The target is a bacterial DUF4160 domain-containing protein.

Target sequence: MPSLLRWRGYRFFFYSADGWEPPHIHVVKDGKEAKIWLNDLNLAINLGYSAKELNEIIRKTREERDIFLEAWHDYFAN

Starting nanobody, numbered sequentially along the chain: QVQLVETGGGLVQPGGSLRLSCTASGFTNNIHEMNWVRQAPGKGLEWLSGILWNFGLISYADSVKGRFTISRDNAKNTLYLQMNSLQPDDTAVYFCAREGDDSRWPYEFGDYYWGQGTQVTVSS

The two are predicted to dock like this:
């Protein structure tokens, strides 16, 4: 389970078992969780985040999207 | 075999600086986030900073942002923590840590490799 970034208490990671899915990122903080598809930044799951928190998370995910995609493809290519 | 070795701890006066080093060996490719974590006397583990090794993506805890700087040297497989403006409540054992390759759960510090730690003491 590679952690990629910790920002403002959010932890951005993906599961090592998820290589069969399209690239995505999980974001957790204080028992809340979101799943965001990296190809289109669409929200797959929201467990507990407010709209304000989600906007912040999606904006940061957009900012780091290329690095997250490279990390995903590098991890699952091997 | 996997090994993390911290060095650079010591006694320093308040306001002082120290640079910690962590040499990593025995890890395969796919280096994950490398981390600095500390444990003050009688307290739990506190994550301080991390770097996504292959990509240089850096994270800091709010408590140390602006005072501590994480960096790496790929050629030496060495992680650094530059600590400035140290205060007595920075006194702790400082650990280098890396996520395990087969962790399945997003627990903080669940399946991590740890070094032995290096003591930092800030005393007036």

All structures and binding outcomes here are computed rather than measured.

## Variant 1: S59L

S59L replaces a serine in the binder's CDR2 that hydrogen-bonds to the backbone of target R6. There is reason to expect that it makes binding much weaker. The variant cannot be placed reliably on the target. Leucine has no hydroxyl to make that bond, and its bulk probably crowds the target strand. The starting design remains the current lead.

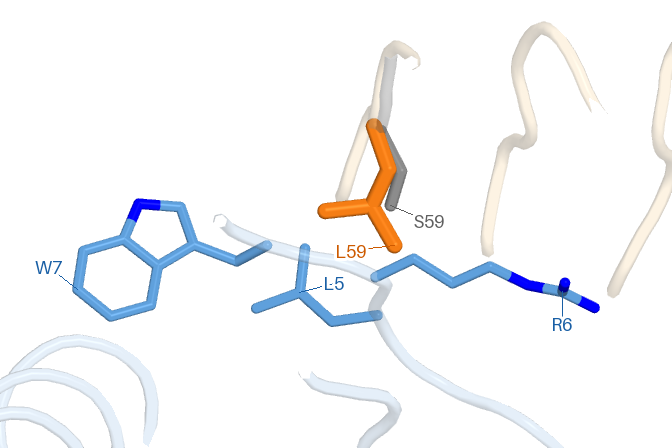
S59L laid onto the earlier pose, with the old side chain gray, the new one orange and target L5, R6 and W7 blue. These views use one predicted model apiece and draw its polar contacts as dashes; a bond that most other predictions lack is treated as absent in the text.

## Variant 2: E99R + Y107E

In CDR3, E99 hydrogen-bonds to the backbone and side chain of target S3 and forms a salt bridge with target R11, which binder Y107 only grazes. All told, the E99R + Y107E variant is predicted to bind far more weakly. No dependable complex emerges. Putting arginine opposite R11 is the likeliest cause, although neither mutation is tested alone.

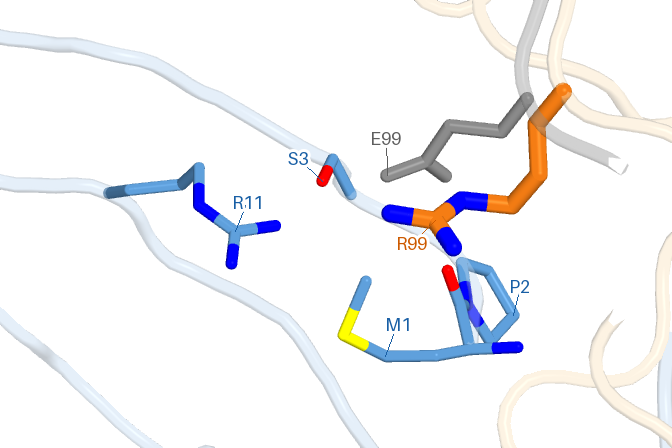
E99R laid onto the earlier pose, with target M1, P2, S3 and R11.

## Variant 3: F55D + Y107E

Binder F55 lies against I67, E70 and A71 of a target helix, while Y107 brushes target R11. Predicted affinity following F55D + Y107E turns out lower. The binding geometry becomes uncertain. Aspartate would remove the ring's packing and bring negative charge near E70, but Y107E may share the blame.

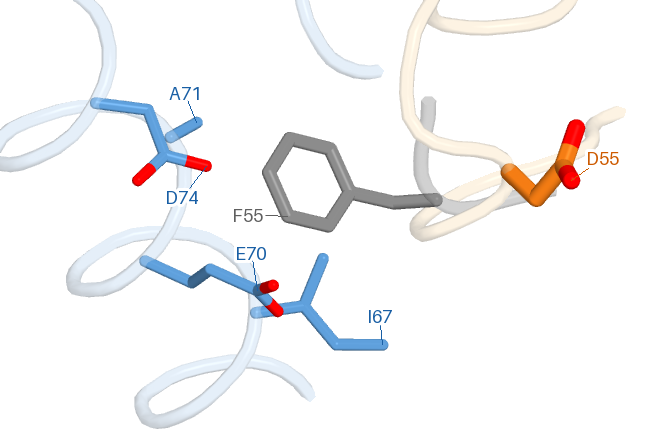
F55D with target I67, E70, A71 and D74.

## Variant 4: S59V + D101Q

These mutations replace the binder serine bonded to target R6 and a CDR3 aspartate at the edge of target M1 and Y75. Basically, S59V + D101Q pushes predicted binding sharply downward. Again there is no trustworthy pose. D101Q may contribute, but both S59 replacements trade a hydroxyl for a branched hydrocarbon, which points to the lost hydrogen bond.

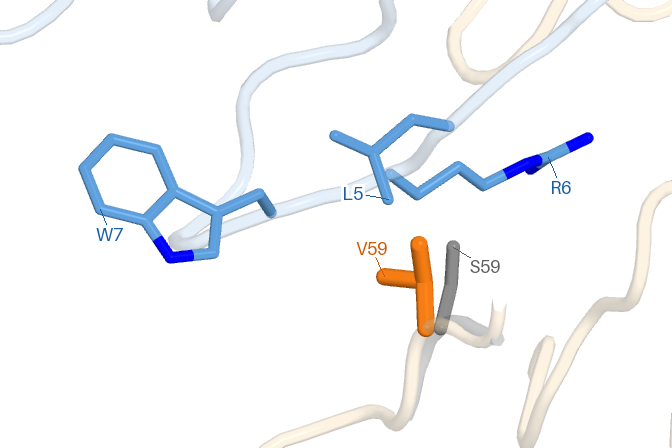
S59V laid onto the earlier pose, with target L5, R6 and W7.

## Variant 5: E33M

E33, in CDR1, rests against target S3 and forms a salt bridge with target R6. There is reason to expect that E33M makes binding stronger. The methionine settles against target L4 and L5. Covering these leucines seems worth more than the salt bridge, perhaps because R6 has other polar partners on the binder. This becomes the current lead.

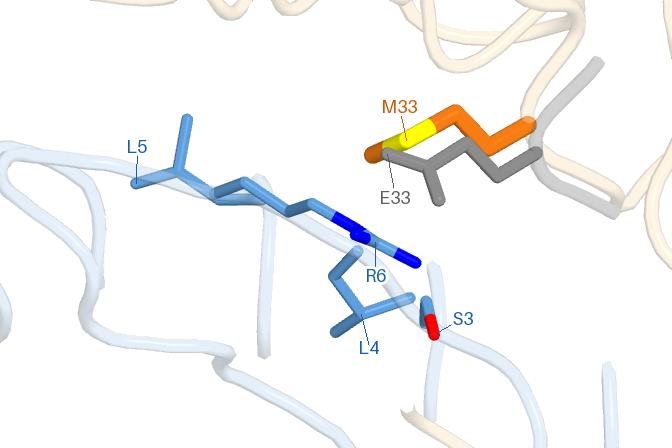
E33M with target S3, L4, L5 and R6.

## Variant 6: I31V

I31V shortens a CDR1 side chain that sits against target A71 and Y75. All told, the variant is predicted to bind more strongly. Valine keeps those contacts and adds target P2, while binder F55 exchanges target I67 for D74. The smaller side chain may let the binder seat better against the helix. I31V joins E33M in the current lead.

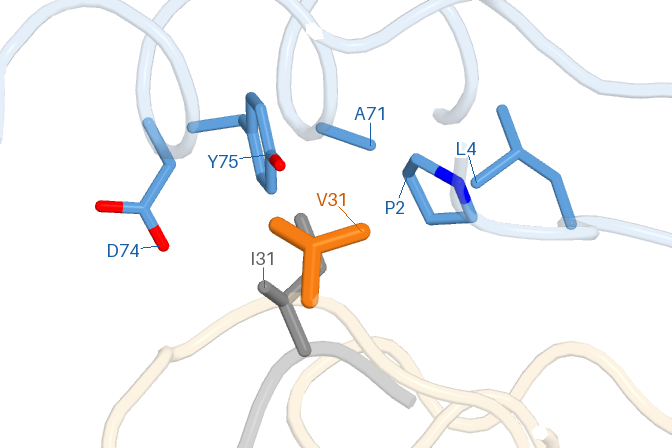
I31V with target P2, L4, A71, D74 and Y75.

## Variant 7: F55H + L57W

In the current lead, F55 covers target E70, A71 and D74, and L57 nestles among target L5, I67 and F68. Computed affinity following F55H + L57W turns out much lower. The variant has no reliable placement. Tryptophan may be too large for the space between strand and helix, and histidine is more polar than phenylalanine, but their effects cannot be separated.

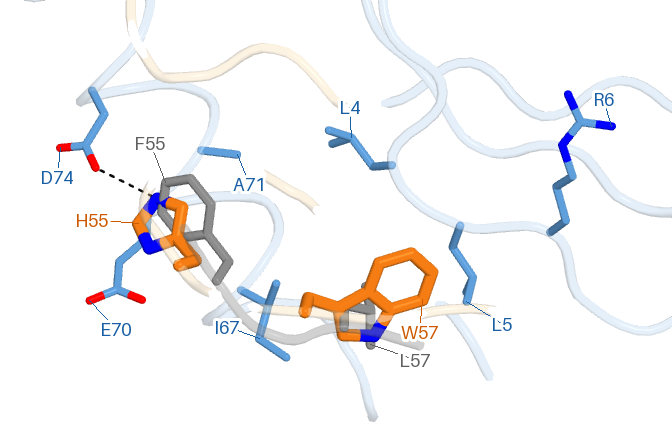
F55H + L57W with target L4, L5, R6, I67, E70, A71 and D74.

## Variant 8: D111Y

D111, in CDR3, makes no lasting contact with the target. Basically, D111Y pushes modelled binding downward. The tyrosine finds no steady partner either. Elsewhere, binder M33 trades target L4 for R6, binder L57 gains target E64, and binder S59 loses its packing against R6. The effect is presumably indirect, through a shift in how the loops sit.

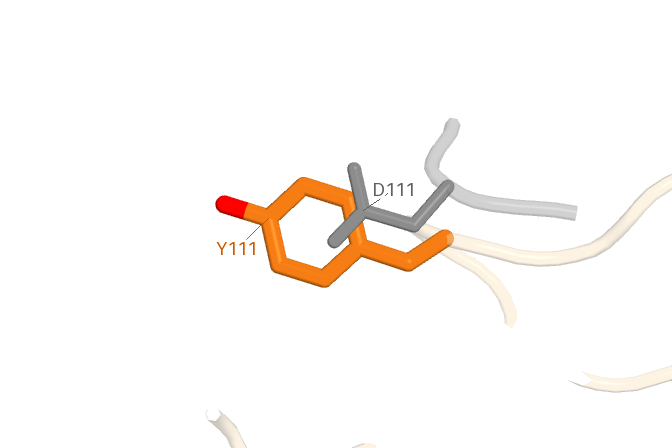
D111Y, with no target residue near enough to draw.

## Variant 9: R104E

R104E reverses the charge of a CDR3 residue that only skims target M1. There is reason to expect that it leaves binding about as strong as before. Glutamate meets M1 just as lightly, so charge seems to matter little here. The current lead keeps R104.

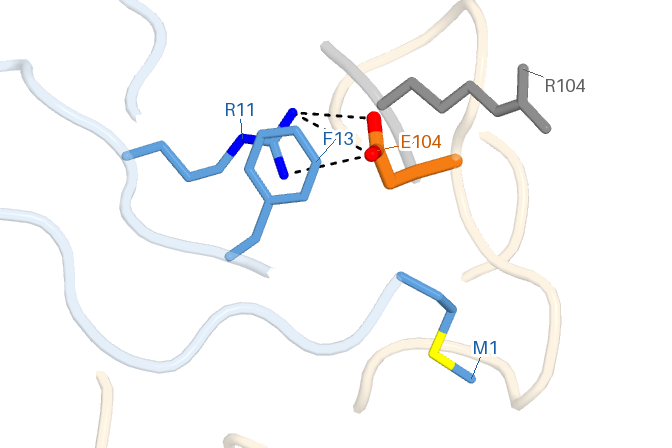
R104E with target M1, R11 and F13.

## Variant 10: V31D

Binder V31 fits against target P2, A71 and Y75. All told, the V31D variant is expected to bind far more weakly. No convincing pose remains. Aspartate is close to valine in size, so the likely cost is burying a charge against a largely nonpolar patch.

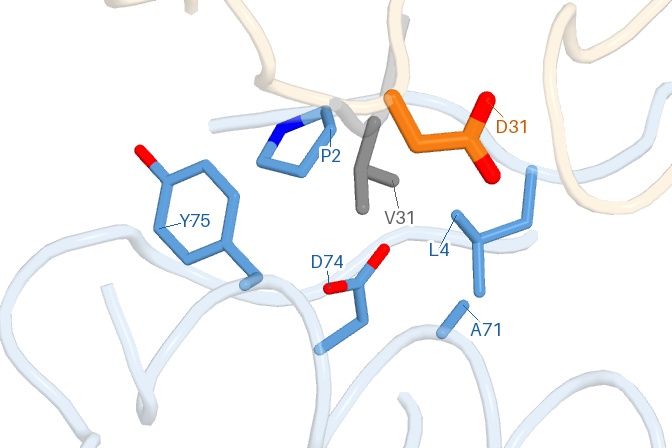
V31D laid onto the earlier pose, with target P2, L4, A71, D74 and Y75.

## Variant 11: I58K + W105S

Binder I58 and W105 make only glancing contact, with target L5 and R11 respectively. Predicted affinity following I58K + W105S turns out higher. K58 still grazes L5, S105 brushes target M1, and binder L57 loses its contact with target F68. These contacts do not explain the gain, and neither mutation can be credited alone. Both enter the current lead.

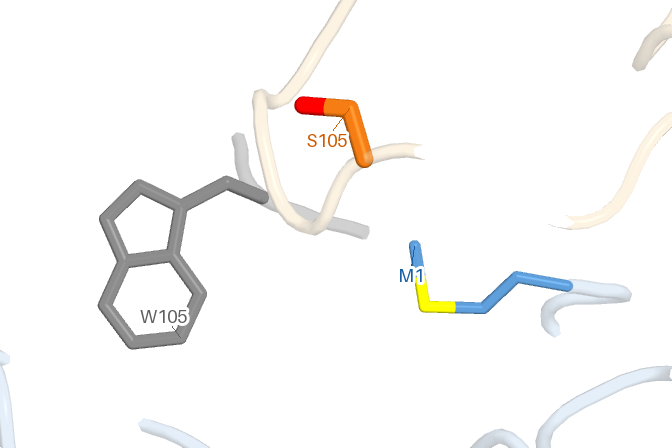
W105S with target M1, the old binder laid onto the new pose.

## Variant 12: D101E

D101E lengthens a CDR3 acid that now lies at the fringe of target S16 and Y75. Basically, it leaves predicted binding about where it is. Glutamate makes only faint contact with target M1, so the extra reach apparently finds nothing useful. D101 stays.

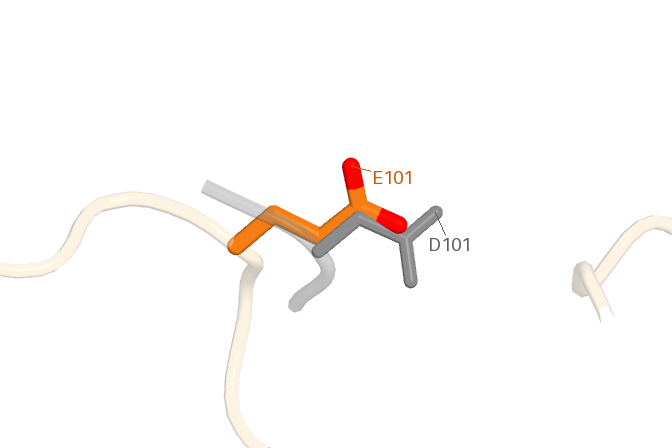
D101E, with no target residue close enough to show.

## Variant 13: V31I

V31I restores the binder's original isoleucine where valine now meets target A71, D74 and Y75. There is reason to expect that this makes binding weaker. Isoleucine touches the same residues, but binder F55 loses D74. This mirrors variant 6 and suggests that the extra carbon disturbs neighbouring packing on the helix. The current lead keeps valine.

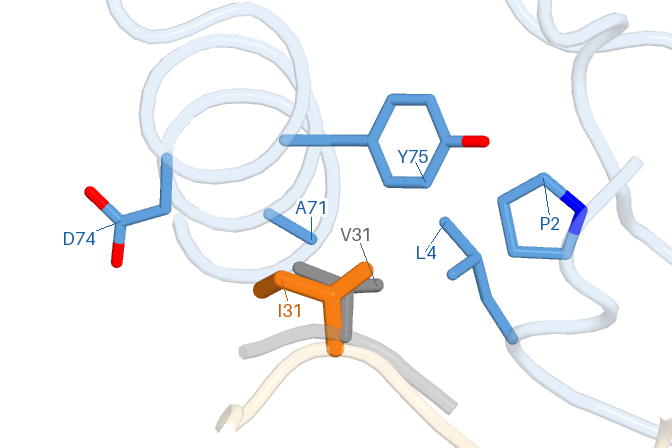
V31I with target P2, L4, A71, D74 and Y75.

## Variant 14: V31L + F55H

Both binder positions face the target helix, V31 at A71, D74 and Y75, and F55 at I67, E70, A71 and D74. All told, the V31L + F55H variant is predicted to bind more weakly. L31 retains only A71, and binder M33 loses target L4. H55 keeps I67, E70 and A71 and hydrogen-bonds to D74. Leucine's shape looks the likelier problem, though histidine may also cost something.

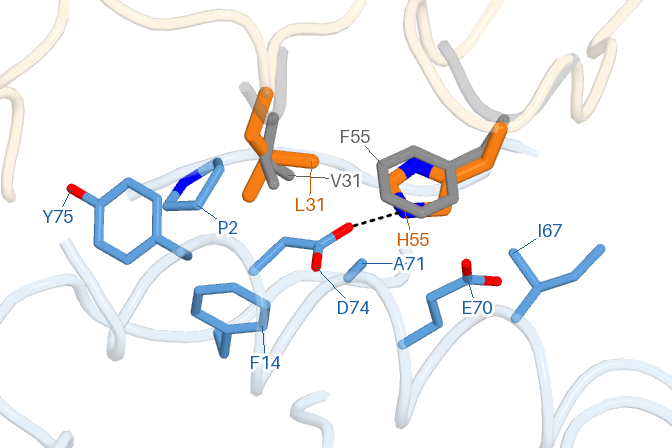
V31L + F55H with target P2, F14, I67, E70, A71, D74 and Y75.

## Variant 15: S103G + R104G

In CDR3, S103 leans on target S16 and R104 just reaches target M1. Computed affinity following S103G + R104G turns out essentially unchanged. Both glycines lie in loose contact with M1, suggesting that the side chains they replace add little. The pair is not carried forward.

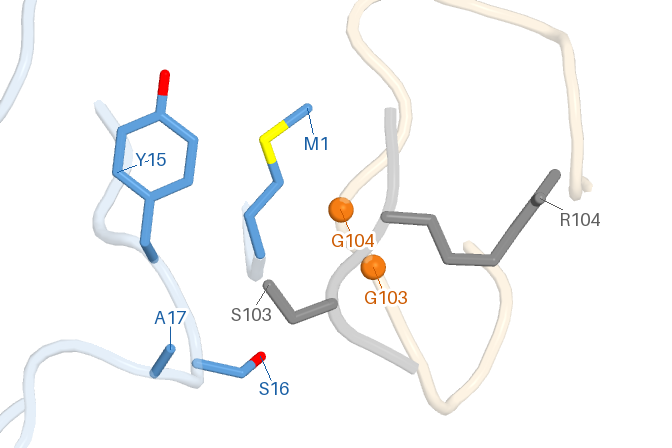
S103G + R104G with target M1, Y15, S16 and A17.

## Variant 16: N54G + F109L

Neither N54 in CDR2 nor F109 in CDR3 has a persistent target contact. Basically, N54G + F109L pushes predicted binding upward. The new residues have none either, and binder E108 loses its salt bridge with target R6, so the contacts do not account for the gain. Glycine might ease the CDR2 turn, or leucine might help CDR3 settle, but neither is tested alone. Both are kept.

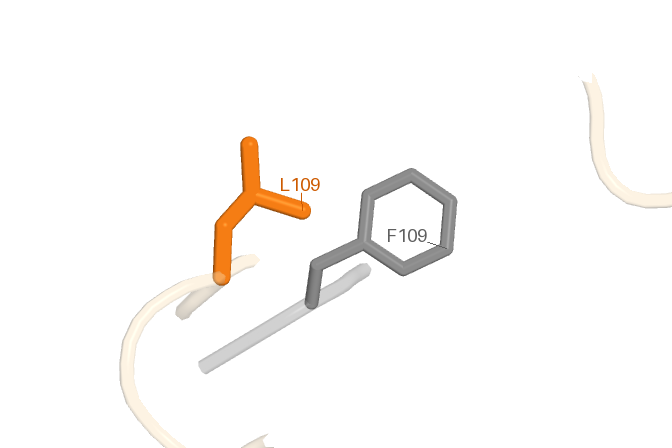
F109L, with no target residue within drawing range.

## What the target wants

The best design carries I31V + E33M + N54G + I58K + W105S + F109L. It is predicted to bind far better than the start, with moderate confidence in the modelled interface.

Final sequence: QVQLVETGGGLVQPGGSLRLSCTASGFTNNVHMMNWVRQAPGKGLEWLSGILWGFGLKSYADSVKGRFTISRDNAKNTLYLQMNSLQPDDTAVYFCAREGDDSRSPYELGDYYWGQGTQVTVSS

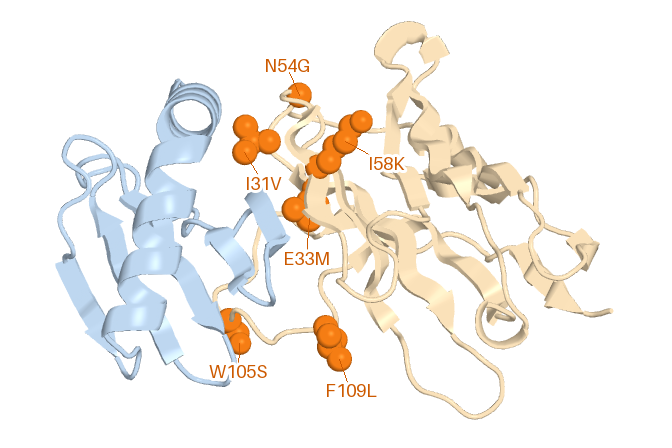
The final complex, with the target pale blue, the binder pale orange and the side chains that differ from the start as orange spheres.

The predictions favor closely fitted nonpolar side chains over the target's L4 and L5 and its helix from I67 to Y75. Methionine at binder position 33 covers the leucines, with L52 beside L4 and L57 spanning strand and helix. Binder F55 and V31 cover the helix, and position 31 is selective enough to prefer valine even to isoleucine.

They also favor keeping the polar contacts to target S3, R6 and R11. In the final model, the acid of binder E99 engages all of these, the hydroxyl of S59 bonds to the R6 backbone, and the aromatic W47 and Y112 also meet R6. Binder P106 bonds to R11 through its backbone and rests on target F13.

The predictions disfavor aspartate at binder position 31, branched hydrocarbons at 59 and tyrosine at 111. On the weaker evidence of paired mutations, they also disfavor leucine at 31, aspartate or histidine at 55, tryptophan at 57, arginine at 99 and glutamate at 107. Positions 103 and 104 appear tolerant. The paired changes at 58 and 105 and at 54 and 109 are favored despite making little or no contact, so residues around the interface deserve attention too.